The problem at this site is how to grip a surface crowded with charged and polar side chains, with only a few greasy ones scattered over its helices and loops. Any polar group that a binder buries gives up water and needs something in return. The target is ribonuclease M5 from Desulfurobacteriaceae, a TOPRIM-domain endonuclease that matures 5S rRNA, and the binder is a nanobody of 116 residues.

Target sequence: MEGKELKHFLVRLRQFNLKHPDWAVLVEGKRDRRALERLGVENVIDLKGRKFHDVAEYLSENFRGVVLLTDFDPEGEEIFNKLSRILKGYGLKVDGSFREELRQTGVKFVEKIVEELRRRDGI

Starting nanobody: EVQLVESGGGLVQPGRSLTLSCAASGFTFRHRPMGWYRQAPGKQRELVAAISSSNTYYADSVKGRFTISRDNAKNSIYLQMNSLRPEDTALYYCAAYLPPLRKMYWGQGTQVTVSS

In silico complex, binder last:
Amino acid sequence: MEGKELKHFLVRLRQFNLKHPDWAVLVEGKRDRRALERLGVENVIDLKGRKFHDVAEYLSENFRGVVLLTDFDPEGEEIFNKLSRILKGYGLKVDGSFREELRQTGVKFVEKIVEELRRRDGI
Amino acid sequence: EVQLVESGGGLVQPGRSLTLSCAASGFTFRHRPMGWYRQAPGKQRELVAAISSSNTYYADSVKGRFTISRDNAKNSIYLQMNSLRPEDTALYYCAAYLPPLRKMYWGQGTQVTVSS
Repeated sequence: MEGKELKHFLVRLRQFNLKHPDWAVLVEGKRDRRALERLGVENVIDLKGRKFHDVAEYLSENFRGVVLLTDFDPEGEEIFNKLSRILKGYGLKVDGSFREELRQTGVKFVEKIVEELRRRDGI
Repeated sequence: EVQLVESGGGLVQPGRSLTLSCAASGFTFRHRPMGWYRQAPGKQRELVAAISSSNTYYADSVKGRFTISRDNAKNSIYLQMNSLRPEDTALYYCAAYLPPLRKMYWGQGTQVTVSS
């Protein structure tokens, strides 16, 4: 069921956070970051309108790897590809597997995860 | 100066319990993810348990026997170890990752020895 899959995603992400405290979770905007923080996800960073190279430099100075979670619209796909290349260029490990798992749950936007969990669980 | 100070280790018989404590200072403790690691002779250091503001993690080898907890007022984390086994014998470390320094901080370790 979609709700079970979304809960599994969240559990897996939280466990990853605790096992890998030297990894960040990078999202597009403030609403995305706040949504994940409300769900207990740690080390969440948003772009804050910064240039990708500035964000990558900051992340490389503070973390070893990045879970990259962008939205699933065409713009979000372009951001994922470009930012992955830039982050790797700064020596960061980049994970896309959490993003792909979230896509499979049917959620369209990262910021909507909280609302979607409530809807699925409140059935 | 970041400091992590473990205590509570000792020699105990199999099946008994111990509680480890870790007092932290020199950084903002509240909500900082922290963990307990252990290293047995000749083995790699391994994560035993970790805690954040709302989540916990346990290695499979200790699930159901060990409990991690935190007390933000005392800047401390704890590891309650029940039903101890000889294979739990190790030097136990408290640890925190501080992103601005890109570094894991470790305590000095406290020895736990489980033996008849």

Numbering runs sequentially along each chain and follows no antibody scheme. All structures and outcomes here are model predictions, so experiments might show otherwise.

The first variant changes the binder's tyrosine 57 to arginine. This CDR2 tyrosine lies against Gln15, Leu18 and Lys19 on a target helix. After the swap, predicted affinity is far lower, and the model cannot place the nanobody reliably. Probably the ring covers the leucine and the nonpolar stem of the lysine, whereas arginine brings like charges together.

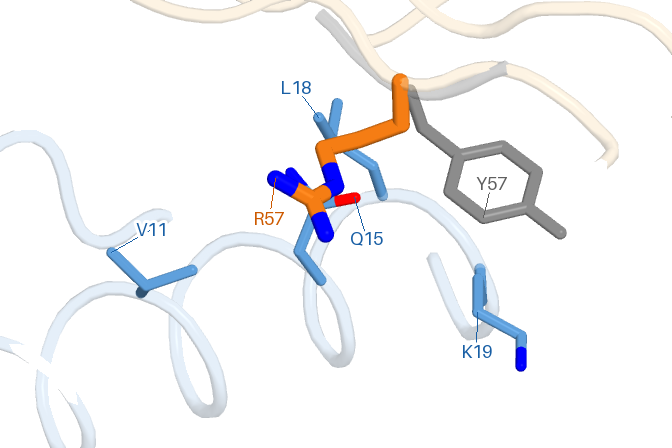
Tyrosine 57 (gray) to arginine (orange), laid onto the earlier design's pose, with target Val11, Gln15, Leu18 and Lys19 in blue. Here and below, any dashes link polar atoms that lie close in one sampled model; a bond that most other predictions lack is treated as absent in the text.

Next door, threonine 56 goes to serine. The threonine hydrogen-bonds through its backbone to target Gln15. The computed call is no real difference, and threonine stays. Serine makes the same main-chain bond, so the missing methyl group seems to matter little.

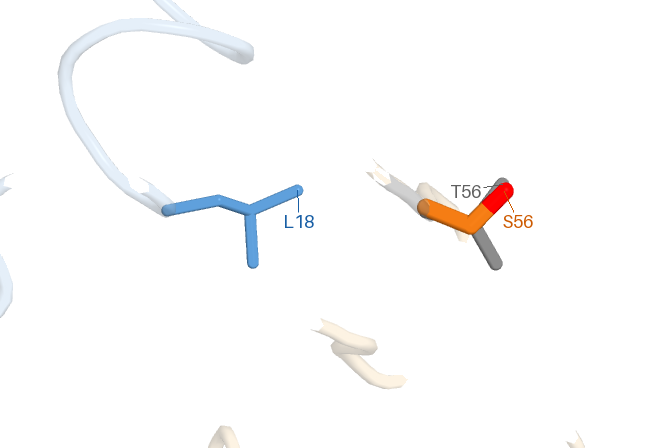
Threonine 56 to serine, beside target Leu18.

In CDR3, tyrosine 97 goes to lysine. The tyrosine rests against target Pro21, Asp22 and Phe63 and hydrogen-bonds to the backbone of Asn62. Versus the best design so far, still the starting one, this variant is predicted to bind far worse. No dependable binding mode emerges. A flexible amine apparently cannot replace the ring, even with an aspartate nearby.

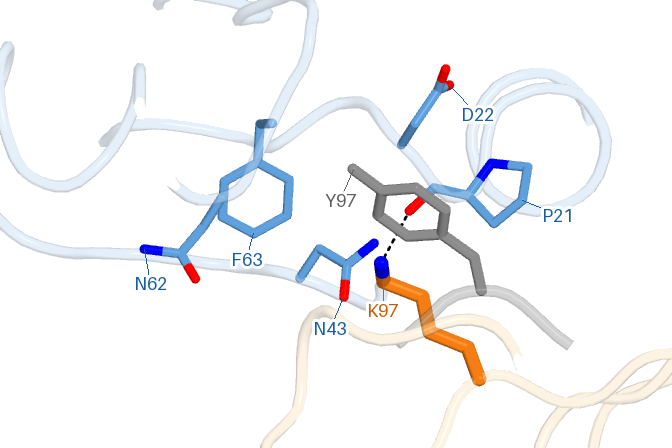
Tyrosine 97 to lysine, among target Pro21, Asp22, Asn62 and Phe63.

Further along CDR3, proline 99, which touches target Phe63, goes to leucine. In modelled binding, this variant is impaired. Leucine reaches target Asn62 as well as Phe63, so the contacts alone do not explain the loss.

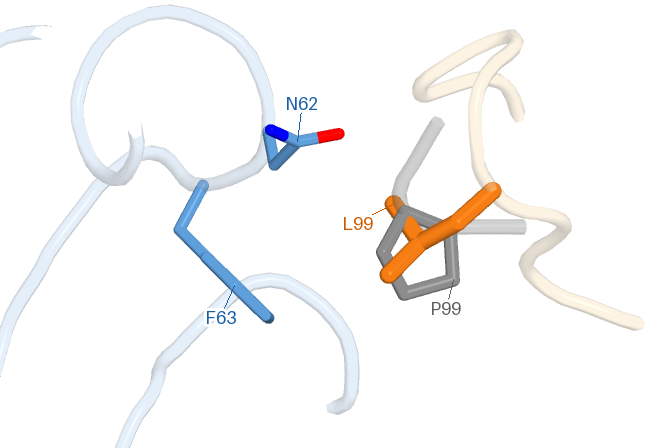
Proline 99 to leucine, with target Asn62 and Phe63.

Another swap takes tyrosine 97 to methionine, replacing the ring beside target Pro21, Asp22 and Phe63. In silico, this should lower affinity sharply. The complex no longer settles into a convincing arrangement, which suggests that hydrophobicity is insufficient without the ring's shape or its bond to the target's Asn62 backbone.

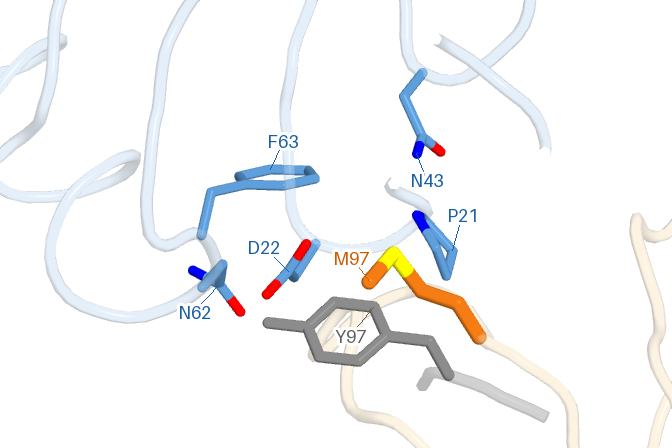
Tyrosine 97 to methionine, with target Pro21, Asp22, Asn62 and Phe63.

Changing tyrosine 97 to aspartate puts a short acid where the ring meets those same residues. The computational screen predicts much weaker binding and finds no trustworthy placement. Aspartate probably leaves the ring's space unfilled while repelling target Asp22.

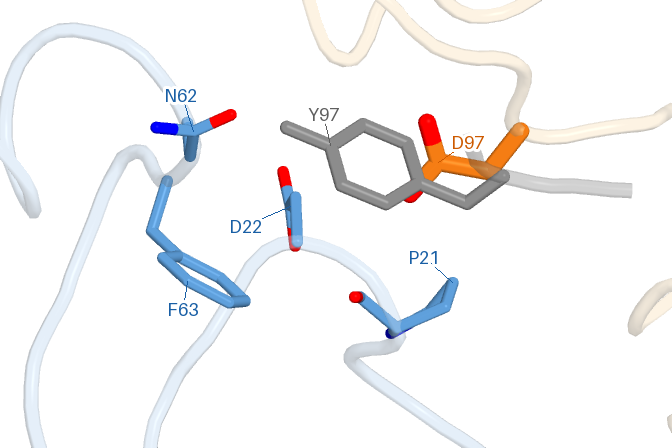
Tyrosine 97 to aspartate, near target Pro21, Asp22, Asn62 and Phe63.

The next variant combines tyrosine 97 to aspartate with arginine 102 to lysine. The arginine, also in CDR3, hydrogen-bonds to the backbone of target Ser60 and lies along Glu61 and Asn62. After both swaps, expected affinity is far lower, and the geometry is again uncertain. Aspartate alone does similar damage, so this says little about the lysine.

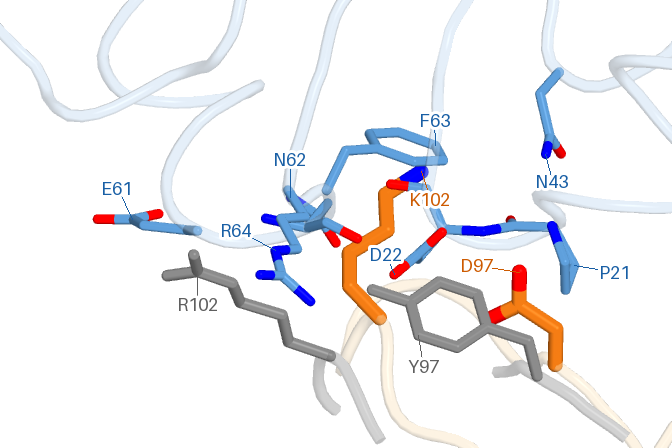
Tyrosine 97 to aspartate and arginine 102 to lysine, laid onto the earlier design's pose, with target Pro21, Asp22 and Glu61 through Arg64.

Arginine 102 to lysine now comes with proline 33 to asparagine in CDR1. The proline contacts target Glu42, and the arginine spans Ser60 to Asn62. The predicted call is better, and both swaps are carried forward. Lysine keeps the arginine's contacts, while asparagine only grazes target Asn17 and Leu18. These contacts offer no clear reason for the gain, and neither swap can take the credit alone.

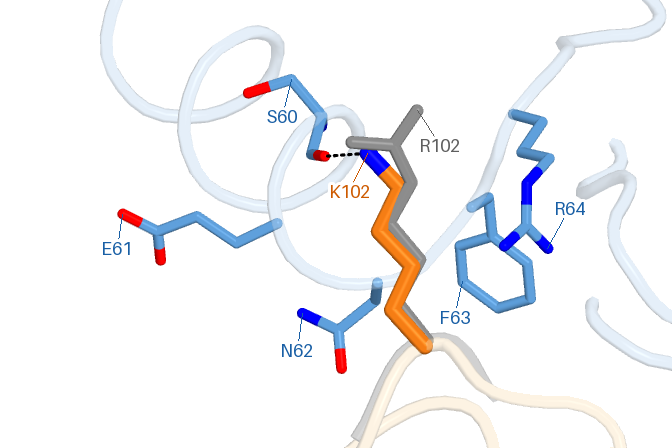
Arginine 102 to lysine, alongside target Ser60 through Arg64.

On that background, alanine 50 goes to leucine in CDR2, where the alanine's methyl meets target Leu18. Versus the best design so far, the variant is modelled to bind far worse, with no reliable docking arrangement. The likely cause is crowding, as a space that suits a methyl may not admit a branched chain.

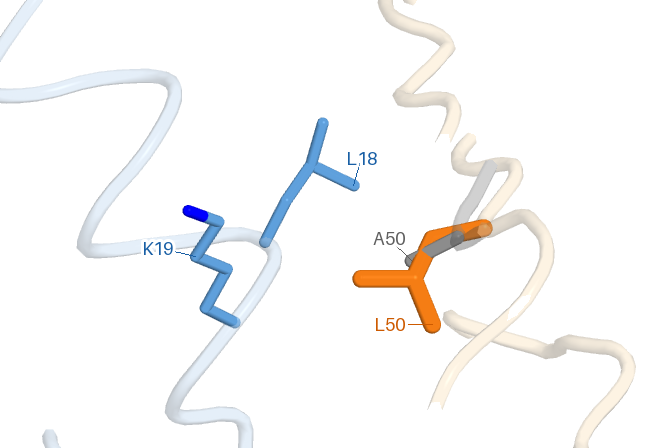
Alanine 50 to leucine, facing target Leu18 and Lys19.

Back in CDR1, asparagine 33, in slight contact with target Asn17 and Leu18, goes to isoleucine. Predicted binding is improved, making this the best design so far. Isoleucine nestles against target Asn17, Leu18, Pro21 and Glu42, and the backbone of binder Ser53 gains a hydrogen bond to Glu42. A branched hydrocarbon plausibly suits the leucine and proline surface better than an amide does.

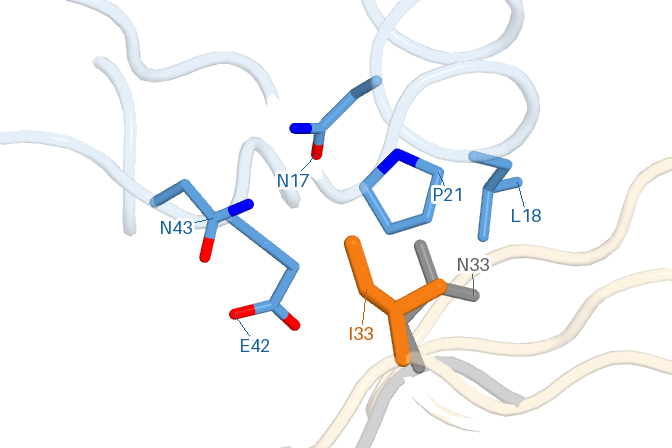
Asparagine 33 to isoleucine, among target Asn17, Leu18, Pro21 and Glu42.

Proline 99 to alanine trims the residue lying against target Phe63. In silico, this should leave affinity about the same, so proline stays. Alanine still touches Phe63, although binder Ile33 loses target Asn17 and binder Ser53 loses its backbone bond to Glu42. Taken with the leucine result, this suggests that compactness matters more here than the proline ring.

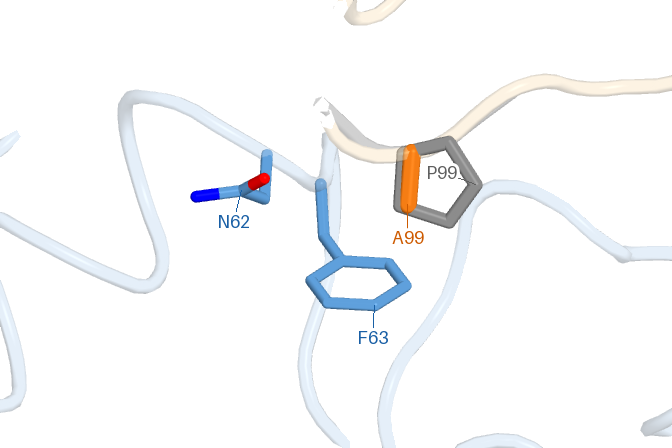
Proline 99 to alanine, beside target Asn62 and Phe63.

In CDR2, serine 52, which leans on target Glu42, goes to glycine. The screen predicts stronger binding, and the swap is kept. Glycine only brushes target Leu18 and Glu42, and binder Ile33 loses its contact with Asn17, so added packing is not the explanation. Perhaps removing the side chain lets the loop sit more comfortably around Glu42.

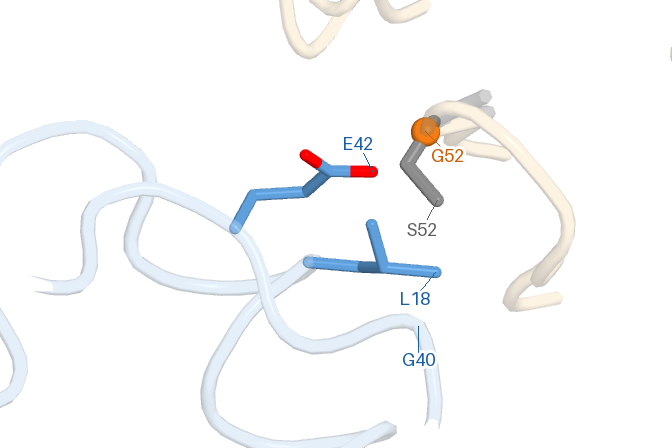
Serine 52 to glycine, with target Leu18, Gly40 and Glu42.

With that glycine in place, lysine 102 goes to leucine. The lysine bonds to the backbone of target Ser60, lies along Glu61 and Asn62, and now also bonds through its own backbone to Arg64. After the swap, computed affinity is lower. Leucine touches Glu61 through Arg64 and keeps the Arg64 bond, while binder Pro99 shifts from Phe63 to Asn62. The broader contact apparently does not repay the lost bond to Ser60.

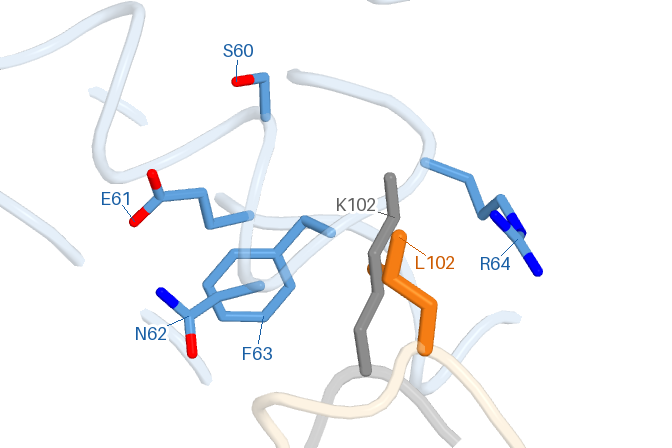
Lysine 102 to leucine, with target Ser60 through Arg64.

Another variant pairs isoleucine 33 to arginine with lysine 102 to arginine. The isoleucine sits against target Leu18, Pro21 and Glu42, while the lysine bonds to Ser60 and Arg64. The model's call is far worse. Arg33 still touches Leu18 and Pro21 and bonds to the Leu18 backbone, but leaves Glu42. Arg102 keeps the Ser60 bond without the one to Arg64. Burying charge at position 33 is a plausible cost, though the two swaps are not separated.

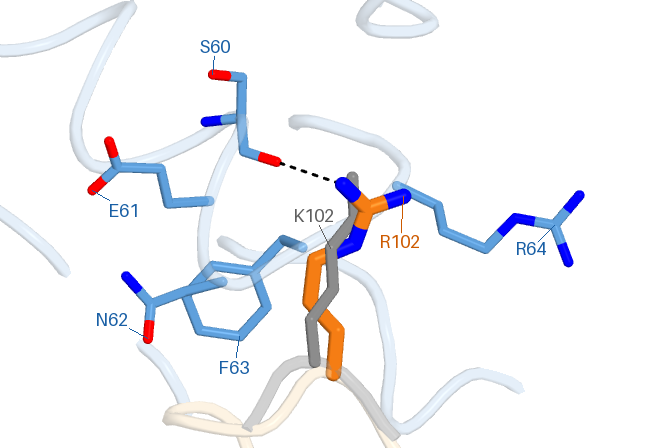
Lysine 102 to arginine, with target Ser60 through Arg64.

Next, tyrosine 97 goes to arginine. In this design the tyrosine touches target Pro21 and Asp22 and bonds to the Asn62 backbone. Versus the best design so far, the variant is expected to bind far worse. Yet arginine keeps those contacts and adds Phe63, which binder Pro99 loses, and binder Asn55 gains a bond to target Arg14. The contacts do not account for so large a drop, but every replacement tried here lacks the rigid aromatic ring, which may be what counts.

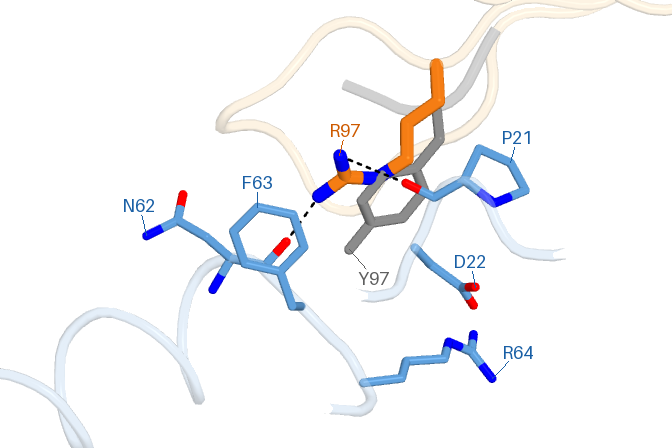
Tyrosine 97 to arginine, among target Pro21, Asp22, Asn62 and Phe63.

Asparagine 55 to glycine, in CDR2, is combined with lysine 102 to valine. The asparagine rests against target Arg14 and bonds to the Gly40 backbone, much as the lysine bonds to that of Ser60. In predicted binding, the variant is badly impaired. Glycine merely skims Leu18, valine touches Asn62 through Arg64 and keeps the Arg64 bond, and binder Pro99 moves from Phe63 to Asn62. Losing the bonds to Gly40 and Ser60 probably contributes, in unknown shares.

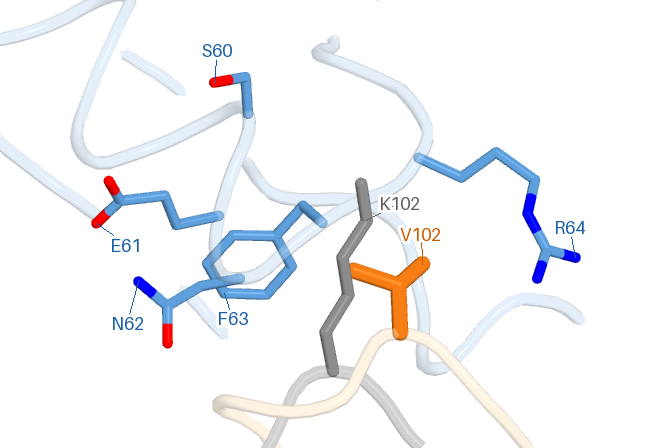
Lysine 102 to valine, with target Ser60 through Arg64.

Within CDR2, serine 53 goes to lysine and asparagine 55 to isoleucine. The serine bonds to target Glu42 through both backbone and side chain, while the asparagine engages Arg14 and Gly40. In silico, the pair should lower affinity. Lysine keeps only the backbone bond and forms no salt bridge. Isoleucine touches Arg14, Leu18 and Gly40 without hydrogen bonding, and binder Thr56 loses its bond to target Gln15. Together the swaps seem to trade well-placed polar interactions for less useful packing.

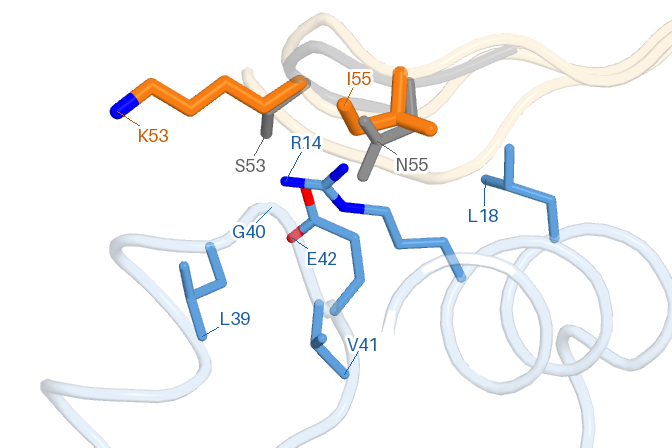
Serine 53 to lysine and asparagine 55 to isoleucine, with target Arg14, Leu18, Gly40 and Glu42.

Asparagine 55 to aspartate comes with threonine 56 to valine, changing the residues that bond to target Gly40 and Gln15, respectively. The screen predicts much weaker binding. Aspartate forms a salt bridge with Arg14 and touches Leu18 but loses the Gly40 bond, while valine keeps the backbone bond to Gln15. A carboxylate cannot donate to a backbone carbonyl as an amide can, which may be the cost, though losing the threonine hydroxyl could also matter.

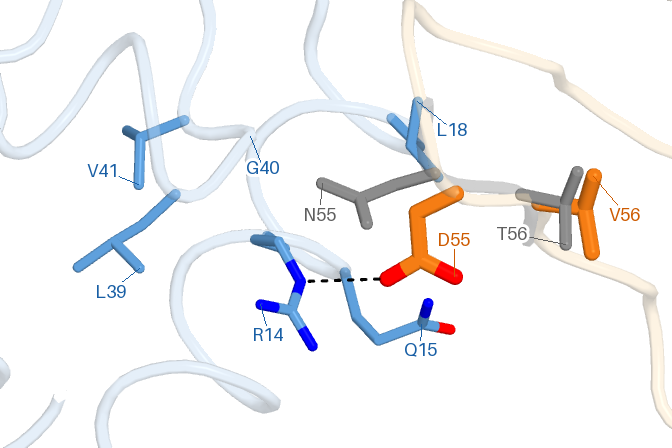
Asparagine 55 to aspartate and threonine 56 to valine, with target Arg14, Gln15, Leu18 and Gly40.

In CDR3, proline 99 goes to leucine and lysine 102 to glutamate. The proline meets target Phe63, and the lysine engages Ser60, Glu61, Asn62 and Arg64. After these swaps, predicted affinity is far lower. Leucine touches Asn62 and Phe63, but glutamate finds no lasting partner, perhaps because target Glu61 repels it. Since the leucine is unfavorable alone in the starting design, both swaps may contribute.

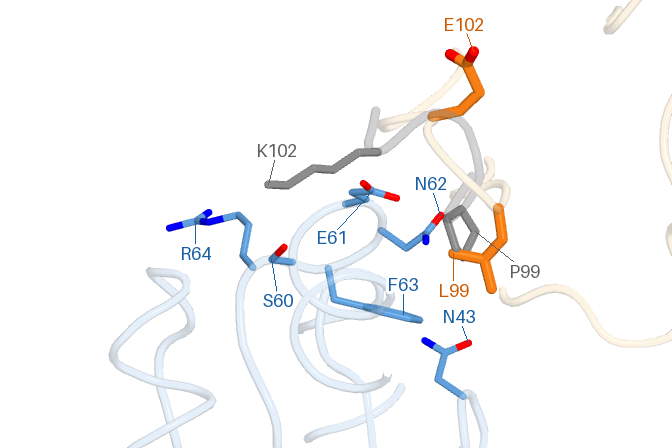
Proline 99 to leucine and lysine 102 to glutamate, with target Asn43 and Ser60 through Arg64.

The best design overall is the one completed by serine 52 to glycine, which also differs from the start by proline 33 to isoleucine and arginine 102 to lysine. It is predicted to bind far better than the starting nanobody, and its interface is modelled with confidence.

Final nanobody: EVQLVESGGGLVQPGRSLTLSCAASGFTFRHRIMGWYRQAPGKQRELVAAIGSSNTYYADSVKGRFTISRDNAKNSIYLQMNSLRPEDTALYYCAAYLPPLKKMYWGQGTQVTVSS

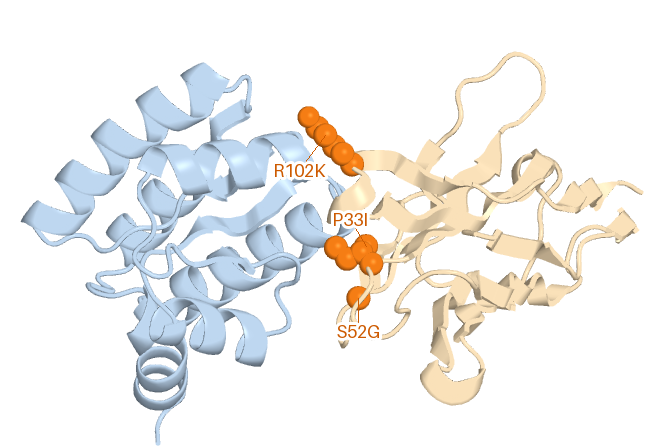
The whole final complex, with the target pale blue, the binder pale orange and the side chains that differ from the start as orange spheres.

The predictions favor a binder that covers this target's few nonpolar patches and hydrogen-bonds to the backbone beside them. They favor tyrosine at binder position 57, over target Leu18 and Lys19, and at 97, against Pro21 and Asp22. A branched hydrophobe suits position 33, between target Leu18, Pro21 and Glu42. Small residues do best nearby, with alanine at 50, glycine at 52 and proline or alanine at 99.

For the polar contacts, they favor lysine at 102, reaching the backbone of target Ser60, and accept threonine or serine at 56. Binder Ser53 and Asn55, which bond to target Glu42 and Gly40, also look worth keeping, although that evidence comes from paired swaps. They argue against replacing either tyrosine, adding bulk at 50 or 99, or giving up the hydrogen-bond donor at 102, and more tentatively against charge at 33 or 55. On this surface, extra contacts or even a new salt bridge need not mean stronger predicted binding.